# Side-chain swaps in a nanobody against UspA

The target is universal stress protein UspA from Methanomicrobia.

Target sequence: MTVALTGQEGKTLGFLLRGRLTEADYTEVLLPALDAAIDQHEEIRVLLQVKDFEGWTVGGAWEDLTNWPKWRQIERMAVVTDESWDTVMTWMMKVFAGLTDMDLQFFREERLAEAWDWLHRPEA

Starting nanobody, numbered sequentially like the target: QVQLQESGGGLVQAGGSLRLSCTTSGLGLSVIMASWFRQAPGEEREFVGAIDKSGGSTDYADSVKGRFTISRDNAKNTFYLQMNSLKTEDTAVYYCAALVSPGRDEGVFQLYWGQGTQVTVSS

Modelled complex:
Amino acid sequence: MTVALTGQEGKTLGFLLRGRLTEADYTEVLLPALDAAIDQHEEIRVLLQVKDFEGWTVGGAWEDLTNWPKWRQIERMAVVTDESWDTVMTWMMKVFAGLTDMDLQFFREERLAEAWDWLHRPEA
Amino acid sequence: QVQLQESGGGLVQAGGSLRLSCTTSGLGLSVIMASWFRQAPGEEREFVGAIDKSGGSTDYADSVKGRFTISRDNAKNTFYLQMNSLKTEDTAVYYCAALVSPGRDEGVFQLYWGQGTQVTVSS
Repeated sequence: MTVALTGQEGKTLGFLLRGRLTEADYTEVLLPALDAAIDQHEEIRVLLQVKDFEGWTVGGAWEDLTNWPKWRQIERMAVVTDESWDTVMTWMMKVFAGLTDMDLQFFREERLAEAWDWLHRPEA
Repeated sequence: QVQLQESGGGLVQAGGSLRLSCTTSGLGLSVIMASWFRQAPGEEREFVGAIDKSGGSTDYADSVKGRFTISRDNAKNTFYLQMNSLKTEDTAVYYCAALVSPGRDEGVFQLYWGQGTQVTVSS
């Protein structure tokens, strides 16, 4: 699995997630990167571009991911993918849908520019 | 304006069964995924299960597999959570959530939440 920062402008960060997301990917790469951005900006906005999605590895760290307290500091999240929506959306809902204060939207890859635009809009 | 309304919560004895309903309303709805979550006192909100647009694909948390079943009735715009073999650990507020494209724009979808319904399992 590859997790890479694809862009950053102010408090808005983009990531590319490719392949099978492992426990190491989210505990050692994704969450620490988000944590560092939150330390700098307090509240952030995130774009997750998902490609070649091969599923999710659930293990002992799953509870740590879903209960990570700093999810509440992500005020908006855009998920961008052309993969099987059922699988990607289920995974994202398992992680993020318990966060009632986060604005969460899903975009097809052809709408990537709209996703970035939505993330940069002022509140309201 | 998309609205989700849960019903069917209540008090039930351990080992019993309960069926929750979630009715959706709104102009031009296309619900592509519906799910159930629960939140026990002092805990974070926990995923229970999800069902896709066709009803052919379901997913469940390990803690409820084999005991809970999600279904949908598209003619009634209603989703169900059938809960069997209930345990005291199942006591929580249960929330319905739906991923919706209100204008049938298959390129953008938004998440909506219901208000929650209490389920209490007594021993």

All structures and binding outcomes here are computed predictions, not measurements.

## 1. Ile32Val

In the starting design, our reference, CDR1 residue Ile32 rests against the target's Met89. What does Ile32Val do?

It scores level with the reference and is not kept. Valine still reaches Met89, so the extra carbon seems dispensable.

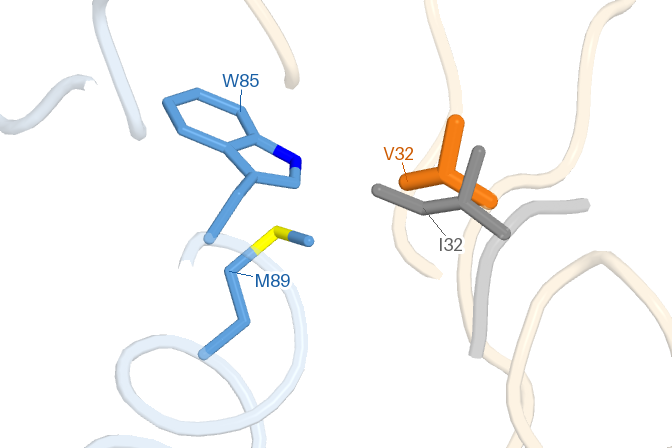
Ile32Val near Trp85 and Met89, with the old side chain gray, the new one orange and target residues blue. Throughout, dashed lines are the polar contacts of just the one model drawn; the description keeps to bonds found in a majority of the models.

## 2. Val108Leu/Phe109Met

In CDR3, Val108 touches the target's Phe107, while Phe109 lies against Trp85 and pairs backbones with Phe106. How does Val108Leu/Phe109Met fare?

The pair ranks lower, and no reliable binding pose emerges. Shape may matter here beyond hydrophobicity, though neither swap can be blamed individually.

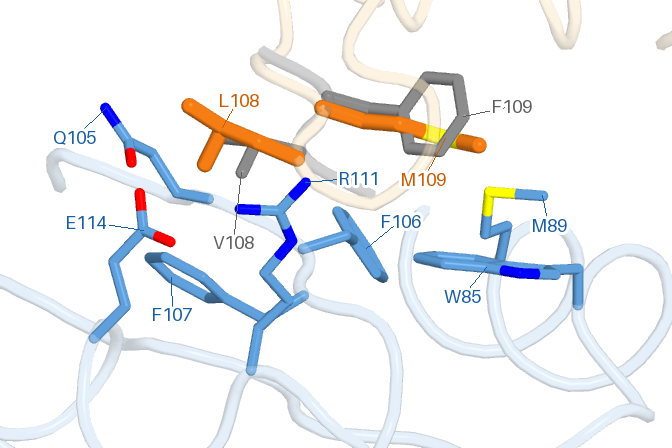
Val108Leu/Phe109Met with target residues including Trp85, Phe106 and Phe107.

## 3. Val108Glu

Val108Glu puts a charge where valine meets the target's Phe107. What follows?

This design scores below the reference, its placement uncertain. A carboxylate is probably a poor partner for that aromatic ring.

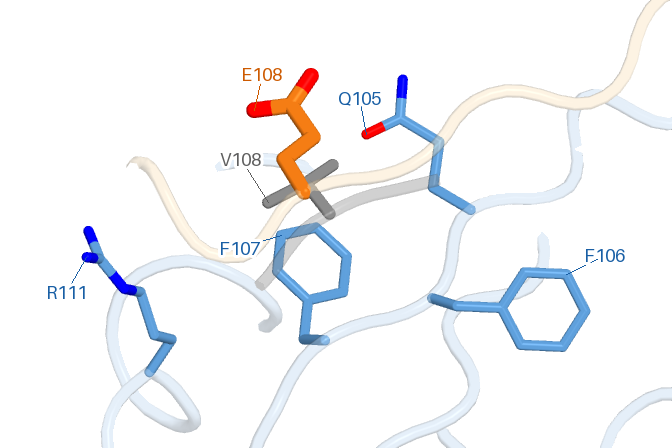
Val108Glu beside the target's Gln105, Phe106, Phe107 and Arg111.

## 4. Phe109His/Leu111Ile

Phe109 contacts the target's Trp85 and Phe106, and its CDR3 neighbor Leu111 touches Ala97. Where does Phe109His/Leu111Ile rank?

It ranks lower, without a dependable pose. The more polar ring, the shifted branch or both could disturb the packing.

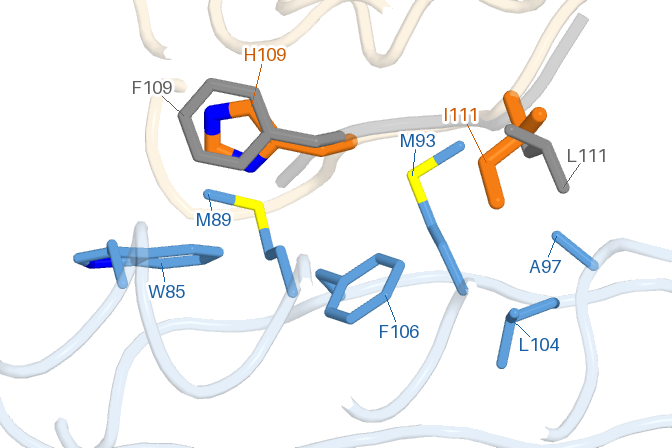
Phe109His/Leu111Ile with target residues including Trp85, Ala97 and Phe106.

## 5. Leu99Phe

Leu99 in CDR3 sits against the target's Met89 and Phe106. What comes of Leu99Phe?

The variant scores above the reference and replaces it. Phenylalanine keeps those contacts and adds Met93 and Leu104, probably filling the hydrophobic patch between helix and strand more completely.

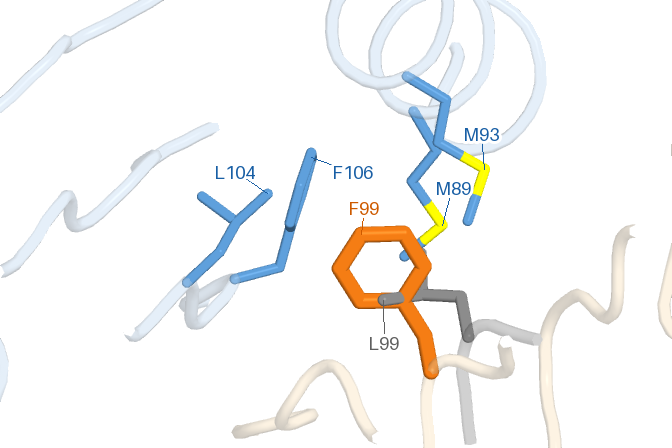
Leu99Phe among the target's Met89, Met93, Leu104 and Phe106.

## 6. Met33Thr

In the new reference, CDR1's Met33 touches Asp86 and Met89 on a target helix. Does Met33Thr change the ranking?

It comes out about even and is set aside. Threonine hydrogen-bonds to Asp86 and touches Met89 and Met93, perhaps trading bulk for a polar contact of similar worth.

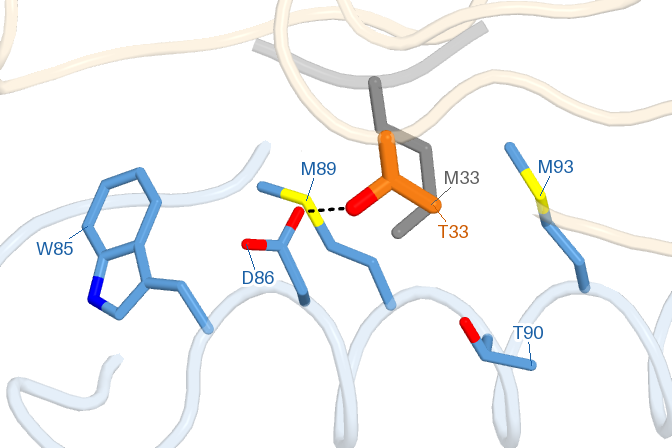
Met33Thr with target residues including Asp86, Met89 and Met93.

## 7. Asp105Ile

CDR3's Asp105 forms a salt bridge with the target's Arg111. How does Asp105Ile compare?

It ranks lower. Isoleucine finds no lasting contact with the target, and a new backbone hydrogen bond from the binder's Glu106 to Arg111 apparently cannot replace the charge pair.

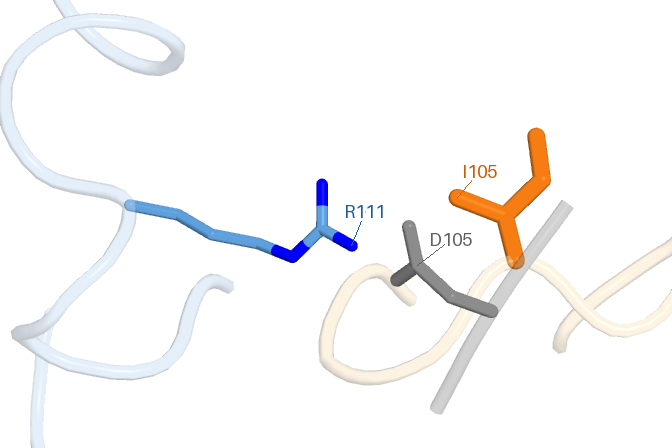
Asp105Ile near the target's Arg111.

## 8. Phe99His

Phe99 spans the target's Met89, Met93, Leu104 and Phe106. Phe99His offers a smaller, more polar ring. With what result?

The design scores below the reference. Histidine misses Leu104, and the binder's Gln110 and Leu111 lose their hydrogen bonds to the target's Gln105 and Leu104. The phenyl ring may help seat CDR3 along that strand.

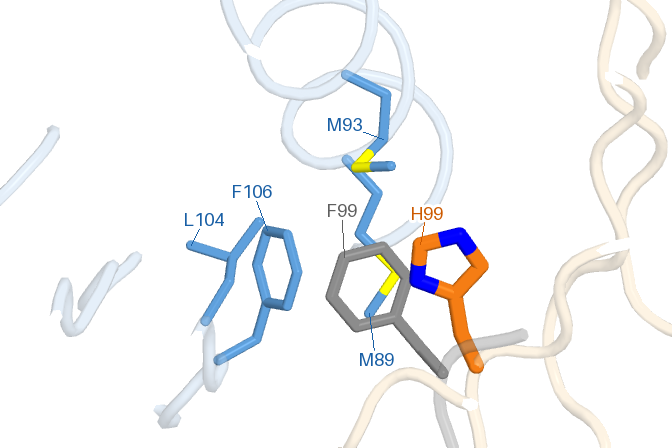
Phe99His among the target's Met89, Met93, Leu104 and Phe106.

## 9. Ser35Lys

Ser35, at the end of CDR1, touches the target's Met93. What happens with Ser35Lys?

It ranks far lower and yields no trustworthy pose. A long, charged side chain probably has neither room nor a partner against this hydrophobic surface.

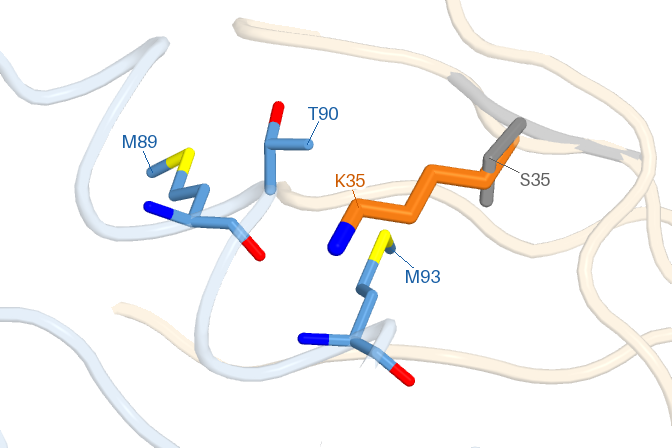
Ser35Lys laid onto the earlier design's pose, near the target's Met89, Thr90 and Met93.

## 10. Gln110Asp

Gln110 in CDR3 lies against the target's Gln105 and hydrogen-bonds to it. How does Gln110Asp score?

It falls below the reference, with the pose left in doubt. Aspartate is shorter and lacks the amide's hydrogen-bond donor, so it may not sustain that pairing.

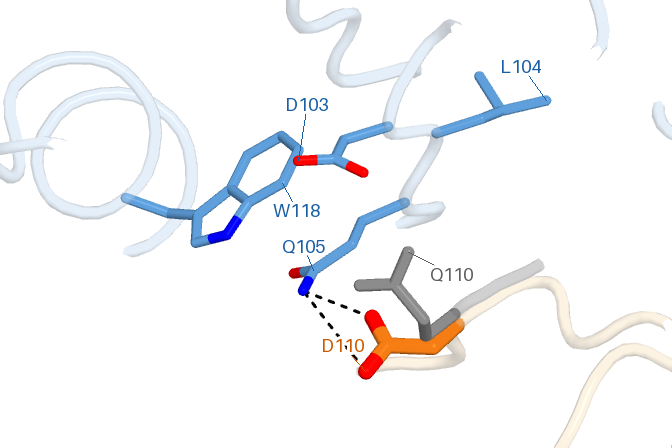
Gln110Asp near the target's Asp103, Leu104, Gln105 and Trp118.

## 11. Gly107Asp

CDR3's Gly107 makes a backbone-to-backbone hydrogen bond with the target's Arg108. What is the effect of Gly107Asp?

It ranks higher and becomes the reference. Aspartate preserves the backbone bond, leans on Arg108 and Arg111, and forms a salt bridge with Arg111. That attraction seems to outweigh repulsion from the target's nearby Glu110.

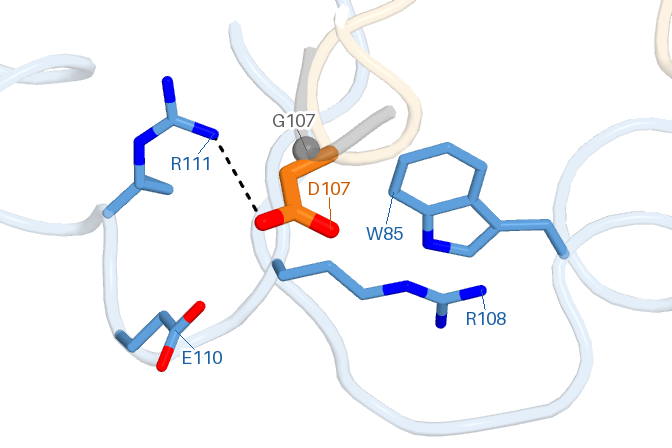
Gly107Asp with the target's Trp85, Arg108, Glu110 and Arg111.

## 12. Ile32Pro/Phe99Lys

Ile32 now touches the target's Trp85 and Met89, while Phe99 covers Met89, Met93, Leu104 and Phe106. Where does Ile32Pro/Phe99Lys land?

It scores far below the reference, and no convincing pose is found. Lysine could bury a charge and proline could distort CDR1, but this step cannot separate their effects.

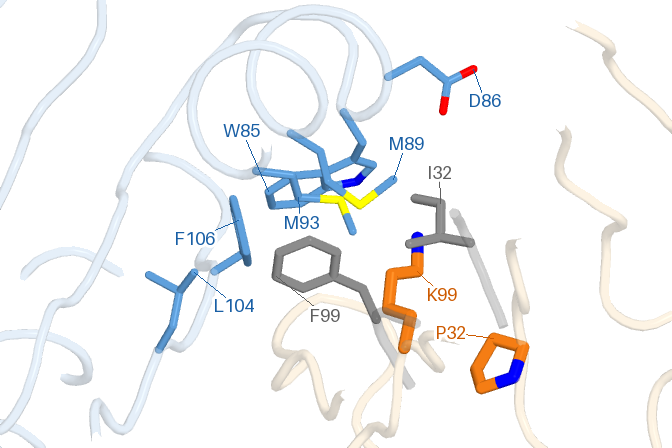
Ile32Pro/Phe99Lys with target residues including Trp85, Met89, Met93 and Phe106.

## 13. Ile32Arg/Met33Thr

Ile32 rests on the target's Trp85 and Met89, and Met33 on Met89 and Thr90. What does Ile32Arg/Met33Thr bring?

The pair ranks far higher, and both swaps enter the reference. Arg32 keeps isoleucine's contacts and forms a salt bridge with Asp86, despite lying near the target's Arg108. Thr33 hydrogen-bonds to Asp86 through side chain and backbone, and the binder's Asp52 no longer clashes in charge with it.

Satisfying Asp86 is the likely benefit. Met33Thr alone was neutral on an earlier reference, but Ile32Arg is never tested alone, so the gain may need both.

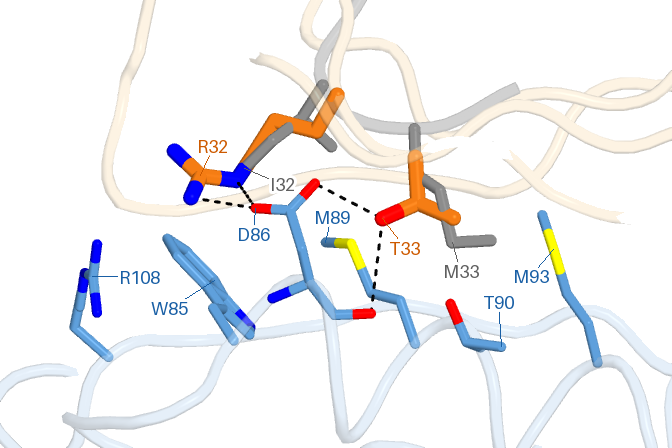
Ile32Arg/Met33Thr with target residues including Trp85, Asp86, Met89 and Arg108.

## 14. Phe99Gly

Phe99Gly removes the ring that meets the target's Met89, Met93, Leu104 and Phe106. How does the design respond?

It scores below the reference. Glycine only grazes the methionines, and the binder's Ser35 loses contact with Met93. An unfilled hydrophobic patch is the probable cost.

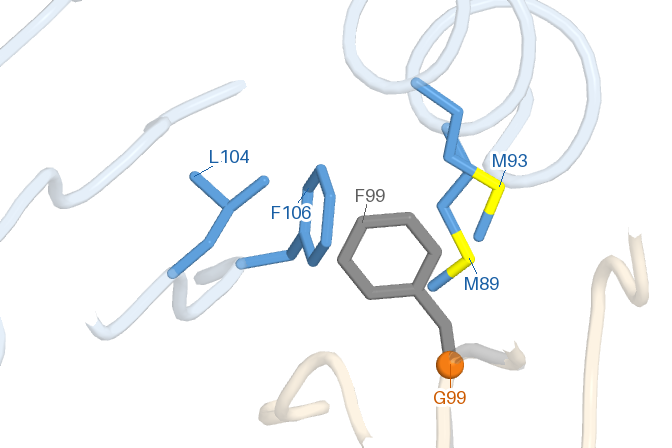
Phe99Gly among the target's Met89, Met93, Leu104 and Phe106.

## 15. Arg32His

Arg32 lies against the target's Trp85 and Met89 and pairs its charge with Asp86. What does Arg32His do?

The two designs rank about equally, so arginine stays. Histidine keeps the packing and hydrogen-bonds to Asp86, suggesting that a full salt bridge is not essential.

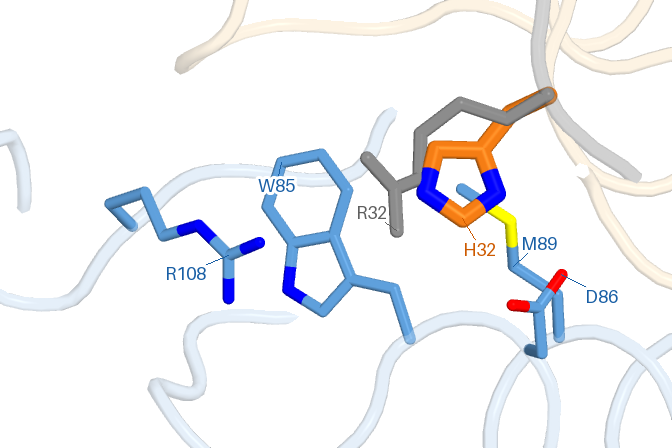
Arg32His with the target's Trp85, Asp86, Met89 and Arg108.

## What this target wants

The best design comes from step 13 and carries Ile32Arg/Met33Thr/Leu99Phe/Gly107Asp. It ranks far higher than the start, with a confidently predicted interface.

Final sequence: QVQLQESGGGLVQAGGSLRLSCTTSGLGLSVRTASWFRQAPGEEREFVGAIDKSGGSTDYADSVKGRFTISRDNAKNTFYLQMNSLKTEDTAVYYCAAFVSPGRDEDVFQLYWGQGTQVTVSS

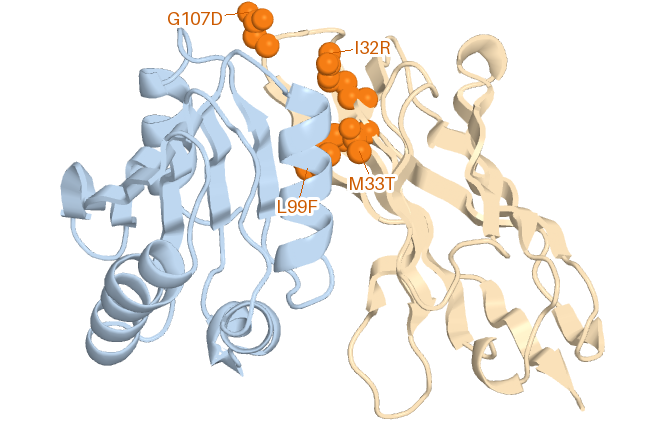
The final complex, with the target pale blue, the binder pale orange and side chains that differ from the start as orange spheres.

The predictions favor a large, nonpolar ring at binder position 99, covering the target's Met89, Met93, Leu104 and Phe106. Phenylalanine outranks leucine, histidine and glycine there. Around this core they favor polar partners: arginine or histidine at 32 together with Thr33 for the target's Asp86, and aspartates at 105 and 107 for its Arg111.

They also favor keeping the binder's Val108, Phe109, Gln110 and Leu111 along the target strand from Leu104 to Phe107, although 109 and 111 change only in paired swaps. Framework residues Phe37, Glu44 and Phe47, and CDR2's Asp59, add modelled contacts that no step tests.

The changes to avoid, by these predictions, are a long, charged side chain at 35, acids at 108 or 110, loss of the acid at 105, and a smaller or more polar residue at 99.